# Antibody loops against a RelE/ParE family toxin

The target was a type II toxin-antitoxin system RelE/ParE family toxin from Cytophagales, possibly a single domain of it: MALQIIWTDEAKEEFRQTVAYLLDAFGDEVTEKHTDKLYHTLETLSQMPFIGKRHAEVPAIRQQVVRPYTVVCYTVVEEFLVVVNLKDSRKGGR

The starting binder was an antibody Fv with a heavy and a light chain: VH: QVQLQESGPGLVKPSETLSVTCTVSGGSTTGTLYAWGWIRQPPGKGLEWIGSIHPIFGTNYNPSLKSRVTISVDTSKNQFSLKLSSVTAADTAVYYCARAKMFFLSSSTGGYYYIFDHWGQGTLVTVSS VL: DIQMTQSPSTLSASVGDSVTITCRASQSISNALAWYQQKPGKAPKLLIYKASKLQSGVPSRFSGSGSGTEFTLTISSLQPDDFATYYCQQGSSSSVTFGQGTKLEIK

Predicted starting complex, target first:
């Protein structure tokens, strides 16, 4: 069944930073669409946690891209999906 | 445009539990950009924050009310609710629900705060024998 | 917990006047301050956030300033619609505090 999603303090702070950046750079509408997409991705991962790509250096960690701004780094511990980090997926040129 | 509407009991007896529900339309309670808050105002008095709920950060309650307050979300109905237990006449107030948008501090101390950019019309709840 | 103190509690003024309302925080809140207007029987309305940023749709005669512990709301050229109660608010994620309010009355 679906895993329970929990967030590390580091991942929560990275979420705060991501939202602040997106609001400043792109405004409310873009930010809301992206955070909604992030939420739906986490729901999917909670049901199918093995679909994320294994991290090259730490195989217990998996990664899932949430285009265009975010990579979710997560791991599974017992019945929990643990969000470990949110990373910037890229810095685009203009 | 998001709209919020409170639905409450009007009258509650002392020592019972006050329950108010906020129905959200024109937006979703599942989004992670916003928190959902309860604020009350006793007749003729100022505003008092009761608590807020965020999908990632969880609930935060006013410390003076924390032992008596529960805030929850029903995503299937797009609603969030307030329960306040063991009420007295001091809990008589207009109860407002509001959407809180996250806002980040510019200082090196970090963190974030909420501003309440959309409010319901409020519902009066009277606590009386 | 951060206490917010407004002054004055009541302010009398005439249409066309300019008035200033002060809000003081018990500890530094940087620029994390909002101002709300409330008319009798109505919900509060957000006016200003980040101490000085005007919310969309708010007339430019409203302005805010301050940082740290002292903040002001200034209303220039008062209109009949501006006679209301005003609240400041700090809103850290763990605790939200409103000032006690300032009632702006017609003289």

The site was mostly helical, running from target Lys12 to Tyr39, with Trp7 contributed by a strand. The heavy chain's CDR loops made the starting contacts. Numbering here is sequential along each chain.

All structures and binding outcomes were computed, and none was measured. Each design was built on and compared with the template, meaning the best design up to that point.

## The loops around target Phe15

Heavy Thr32→Ser + Phe104→Ile greatly weakened predicted binding, and the complex could no longer be modelled with confidence. Thr32, in CDR-H1, had packed against target Phe15 and Tyr39 and hydrogen-bonded to the backbone of Thr35. Heavy Phe104, in CDR-H3, had covered target Arg16, Val19 and Ala20. Both swaps removed nonpolar surface, and either may have been responsible.

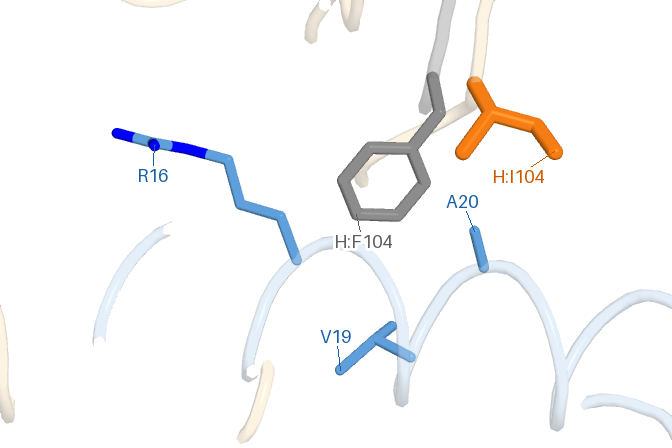
Heavy Phe104→Ile laid onto the earlier pose near target Arg16, Val19 and Ala20, with the old side chain gray, the new one orange and target residues blue. These views use one predicted model apiece and draw its polar contacts as dashes; the text counts only contacts that most of the models share.

Heavy Ile56→Asn lost to the template by a wide margin in predicted binding. Ile56, in CDR-H2, had rested on target Trp7 and Phe15, whereas the Asn design had no reliable pose. A polar amide was probably a poor partner for these aromatic rings.

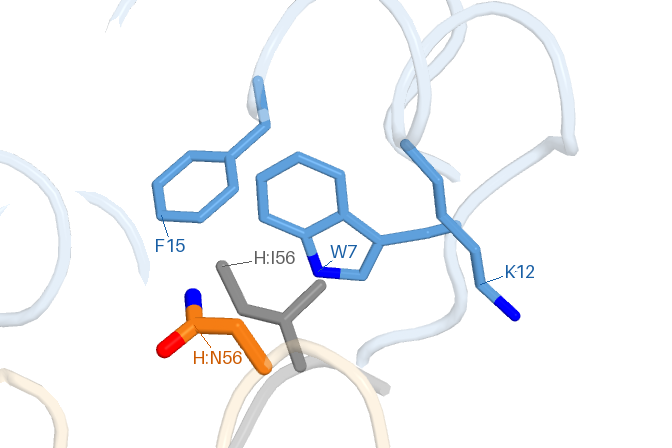
Heavy Ile56→Asn laid onto the earlier pose beside target Trp7, Lys12 and Phe15.

With heavy His54→Ile, the modelled complex weakened, and its pose became uncertain. This CDR-H2 histidine had only grazed target Phe15, so lost contact explained little. It may have helped shape its loop.

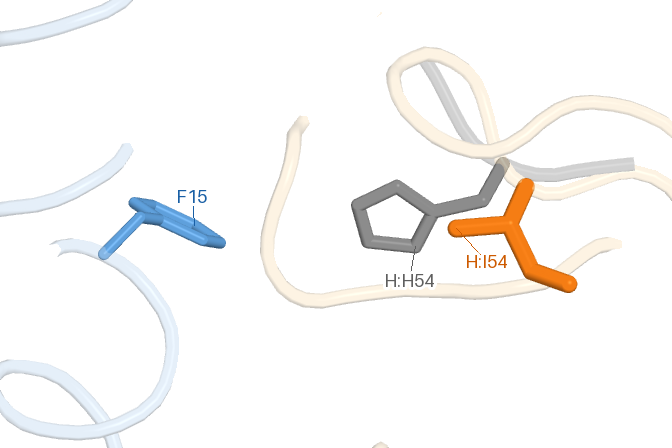
Heavy His54→Ile beside target Phe15.

Heavy Thr30→Ala + Ile56→Phe sharply reduced predicted binding and left no trustworthy pose. Thr30, in CDR-H1, had leaned on target Tyr39. Alanine offered less to pack with, while phenylalanine may have crowded target Trp7 and Phe15, but the effects could not be separated.

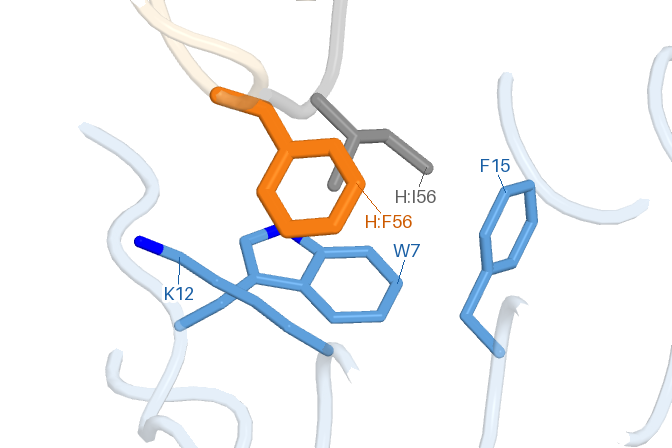
Heavy Ile56→Phe near target Trp7, Lys12 and Phe15.

Heavy Ile56→Leu fell far behind the template in computed binding, again without a dependable pose. Leucine matches isoleucine in size and greasiness but branches farther from the backbone. That suggested shape mattered beside target Trp7 and Phe15.

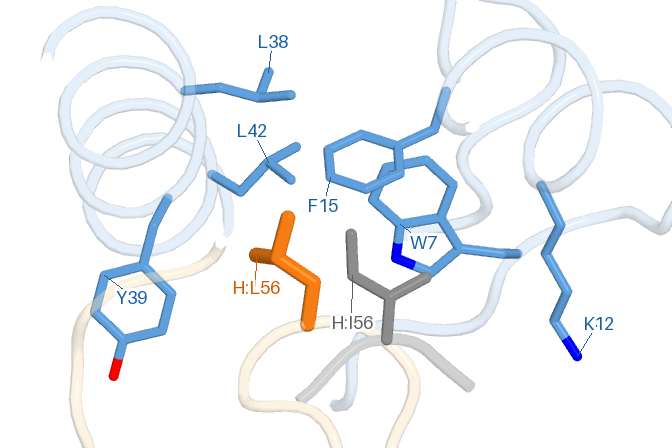
Heavy Ile56→Leu among target Trp7, Lys12, Phe15, Leu38, Tyr39 and Leu42.

## The acidic patch and the edges of the site

Owing to heavy Lys101→Arg, the predicted complex weakened. Lys101, in CDR-H3, had formed a salt bridge with target Asp28, which arginine hardly reached. The charge was unchanged, so the bulkier, flatter guanidinium group may have fitted less well.

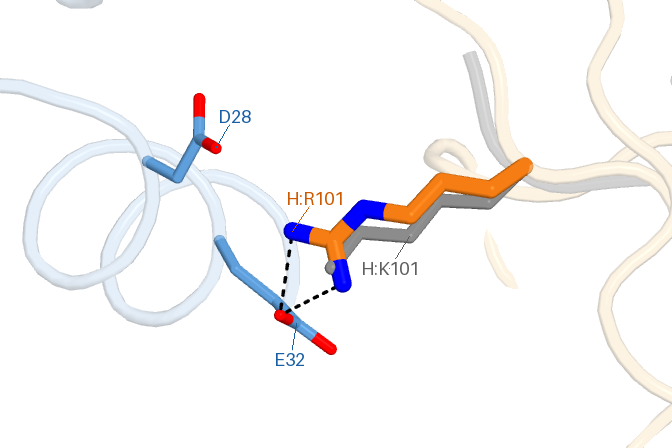
Heavy Lys101→Arg near target Asp28 and Glu32, with the old binder laid onto the new pose.

Heavy Thr30→Pro left predicted binding about the same and was not kept. Proline gave up the contact with target Tyr39, and the pose shifted. Target Lys12 now met heavy Ile56 instead of Phe57, and the salt bridge between heavy Lys101 and target Asp28 disappeared. In this altered pose, neither Thr30 nor the bridge seemed essential.

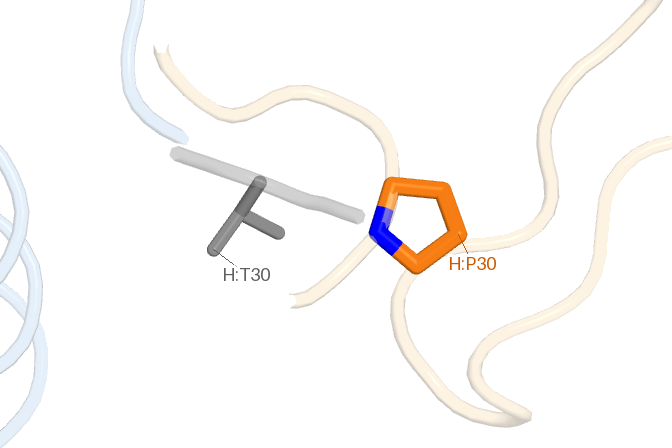
Heavy Thr30→Pro, with the old binder laid onto the new pose and no target residue close enough to draw.

Heavy Ser107→Gly beat the template in predicted binding and took its place. Neither residue at this CDR-H3 position touched the target steadily, so contacts did not explain the gain. Glycine allows unusual backbone angles and may have helped the loop settle.

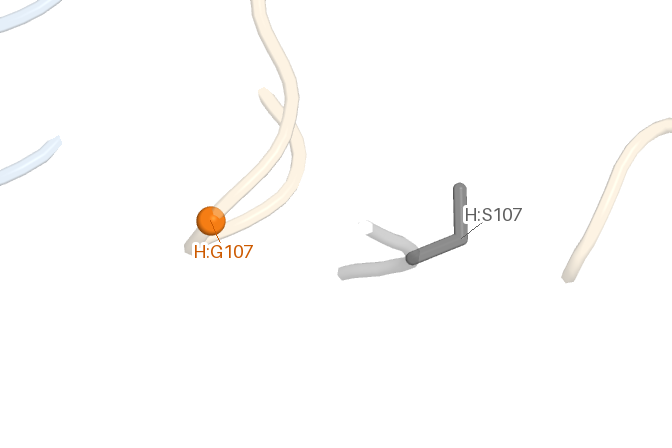
Heavy Ser107→Gly, with the old binder laid onto the new pose and no target residue within drawing range.

With heavy Tyr34→Thr + Thr109→Leu, the computed complex became much weaker and could not be placed confidently. Tyr34, in CDR-H1, had packed on target Glu32 and hydrogen-bonded to it, while heavy Thr109, in CDR-H3, had merely brushed target Arg16. Threonine's shorter reach at position 34 was a plausible cause, though that swap was never tested alone.

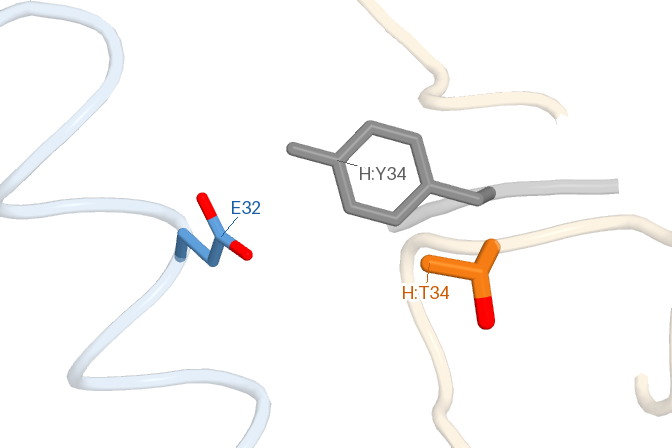
Heavy Tyr34→Thr beside target Glu32.

Heavy Lys101→Arg, now on the Gly107 template, greatly weakened predicted binding. Lysine had again paired with target Asp28, but the arginine design yielded no convincing pose. Keeping the positive charge was apparently not enough.

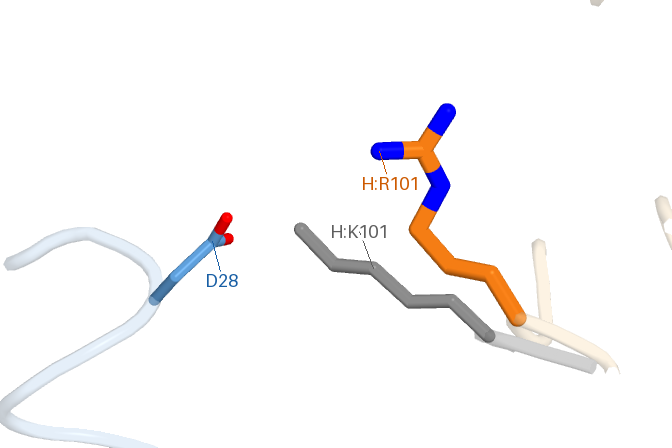
Heavy Lys101→Arg beside target Asp28.

## Target Tyr39, Arg16 and their neighbours

Heavy Thr32→Leu + Ser108→Pro came out ahead of the template in predicted binding, and both swaps were carried forward. Leu32 kept threonine's contacts with target Phe15 and Tyr39 and also reached Leu38, as a longer nonpolar side chain might on a hydrophobic patch. Heavy Pro108, in CDR-H3, lost serine's backbone hydrogen bond to target Arg16 but may have stiffened the loop. Neither swap could take sole credit.

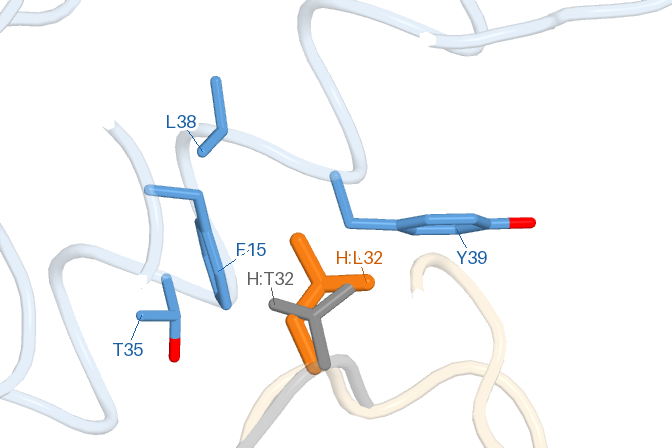
Heavy Thr32→Leu among target Phe15, Thr35, Leu38 and Tyr39.

After heavy Leu105→Pro, the modelled complex held about as well as before, and the template stayed. Both residues hydrogen-bonded to target Arg16 through the CDR-H3 backbone, which probably explained why the side chain made little difference.

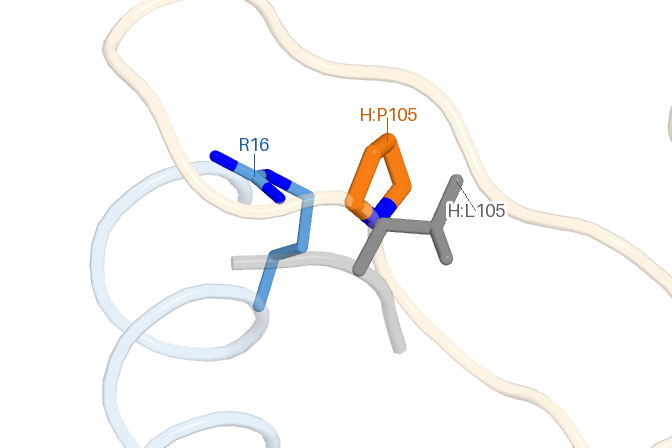
Heavy Leu105→Pro beside target Arg16.

Heavy Ile56→Leu, repeated on this template, cut predicted binding steeply. This time leucine was seen packing on target Trp7 and Phe15 and also on Lys12, while heavy Tyr112 gained contact with target Arg16. These contacts did not account for the loss, although both leucine designs pointed to a preference for isoleucine's shape.

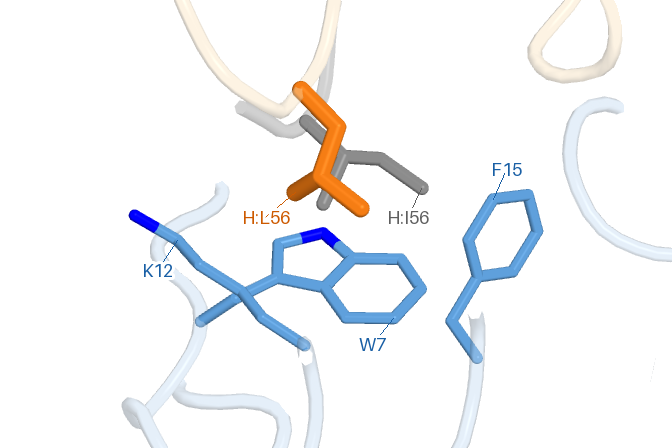
Heavy Ile56→Leu against target Trp7, Lys12 and Phe15.

Heavy Pro55→Leu outperformed the template in computed binding and replaced it. Proline, in CDR-H2, had made no steady target contact, whereas leucine packed on target Tyr39. Heavy Leu32 also gained contact with target Thr35. The gain probably came from fuller nonpolar packing around the tyrosine ring.

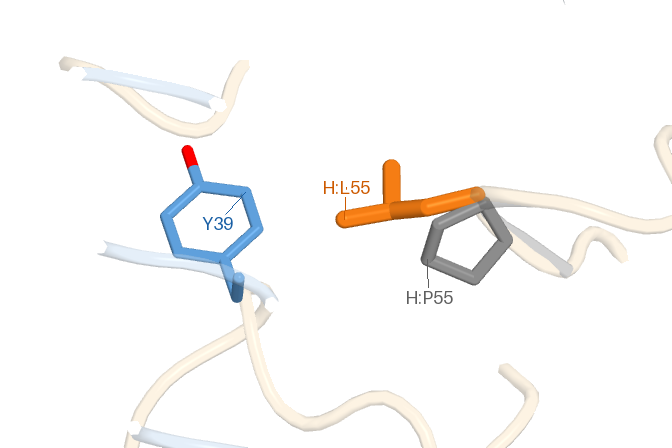
Heavy Pro55→Leu beside target Tyr39.

## Across the helical face

Owing to heavy Lys101→Arg + Leu105→Val, the predicted complex weakened. Arginine kept the salt bridge to target Asp28 here, but valine lost leucine's faint contacts with target Arg16 and Ala20. Heavy Phe104 also came away from target Phe15. Either swap could have contributed, though arginine had already fared poorly alone.

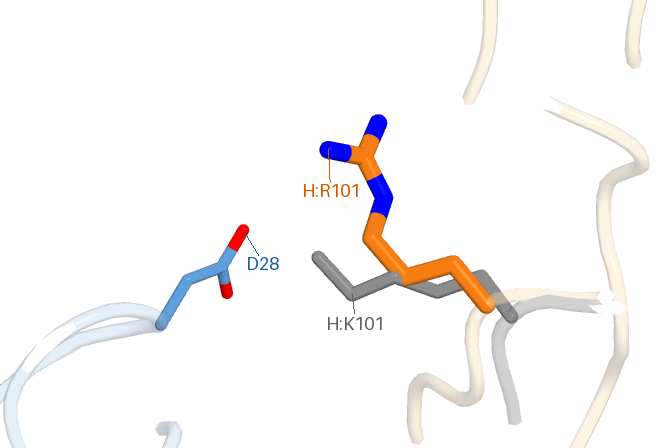
Heavy Lys101→Arg next to target Asp28.

Heavy Phe57→Lys + Gly111→His strongly reduced predicted binding. Phe57, in CDR-H2, had packed on target Lys12, Phe15 and Arg16, but lysine only skimmed Arg16, and its charge may have been unwelcome among basic residues. Heavy His111, in CDR-H3, lost glycine's slight contact with target Arg16. Elsewhere, heavy Leu33 left target Val19 and Thr35, and heavy Phe104 left target Phe15, both picking up target Leu23. Heavy His54 gained packing on target Phe15. Blame could not be assigned to one swap.

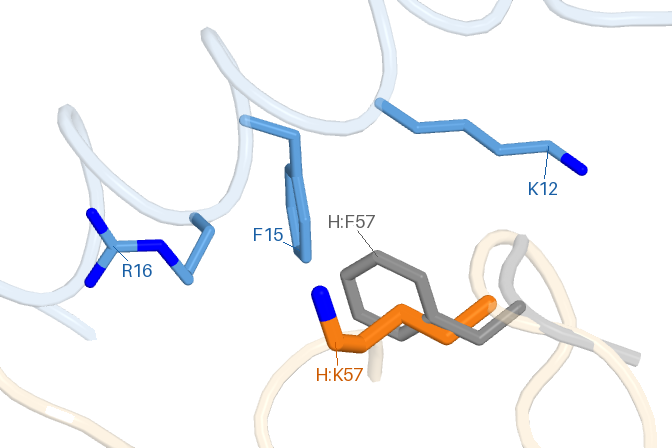
Heavy Phe57→Lys near target Lys12, Phe15 and Arg16.

Heavy Leu32→His + Phe104→Tyr trailed far behind the template in modelled binding. His32 still met target Phe15 and Tyr39 but lost Thr35 and Leu38. Heavy Tyr104 kept target Ala20 while losing Phe15, Arg16 and Val19. Heavy Leu33 also left target Val19, although heavy Tyr112 gained target Arg16. Both swaps brought polar groups to largely nonpolar surfaces, a likely shared cost.

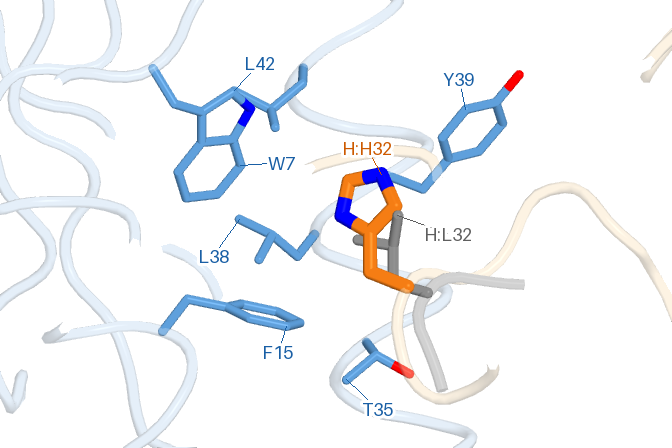
Heavy Leu32→His among target Trp7, Phe15, Thr35, Leu38, Tyr39 and Leu42.

## What this target wants

The best design carried heavy Thr32→Leu + Pro55→Leu + Ser107→Gly + Ser108→Pro, with the light chain unchanged. It was predicted to bind far better than the starting antibody, with a confidently modelled interface.

Its sequence was: VH: QVQLQESGPGLVKPSETLSVTCTVSGGSTTGLLYAWGWIRQPPGKGLEWIGSIHLIFGTNYNPSLKSRVTISVDTSKNQFSLKLSSVTAADTAVYYCARAKMFFLSGPTGGYYYIFDHWGQGTLVTVSS VL: DIQMTQSPSTLSASVGDSVTITCRASQSISNALAWYQQKPGKAPKLLIYKASKLQSGVPSRFSGSGSGTEFTLTISSLQPDDFATYYCQQGSSSSVTFGQGTKLEIK

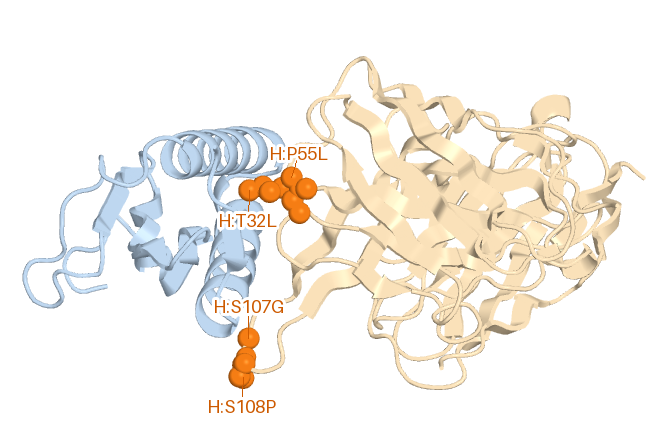
The final complex, with the target pale blue, the binder pale orange and the side chains that differ from the start as orange spheres.

The predictions favored close nonpolar packing around target Phe15 and Tyr39. Heavy Leu32 spanned both and reached target Thr35 and Leu38, while heavy Leu55 and the more dispensable Thr30 covered target Tyr39. Heavy position 56 preferred isoleucine against target Trp7 and Phe15. Phenylalanines at heavy 57 and 104 covered target Phe15 and Arg16, and heavy Leu33 lay across target Val19, Thr31, Glu32 and Thr35.

On the acidic side, the favored design paired heavy Lys101 with target Asp28 and heavy Tyr34 with target Glu32. Away from direct contact, heavy Gly107 helped, and Pro108 was at least compatible with a gain.

The predictions argued against Leu or Asn at heavy 56, Arg at heavy 101 and Ile at heavy 54. Smaller or more polar replacements for heavy Leu32, Tyr34, Phe57 and Phe104 also looked risky, though that evidence came only from paired swaps.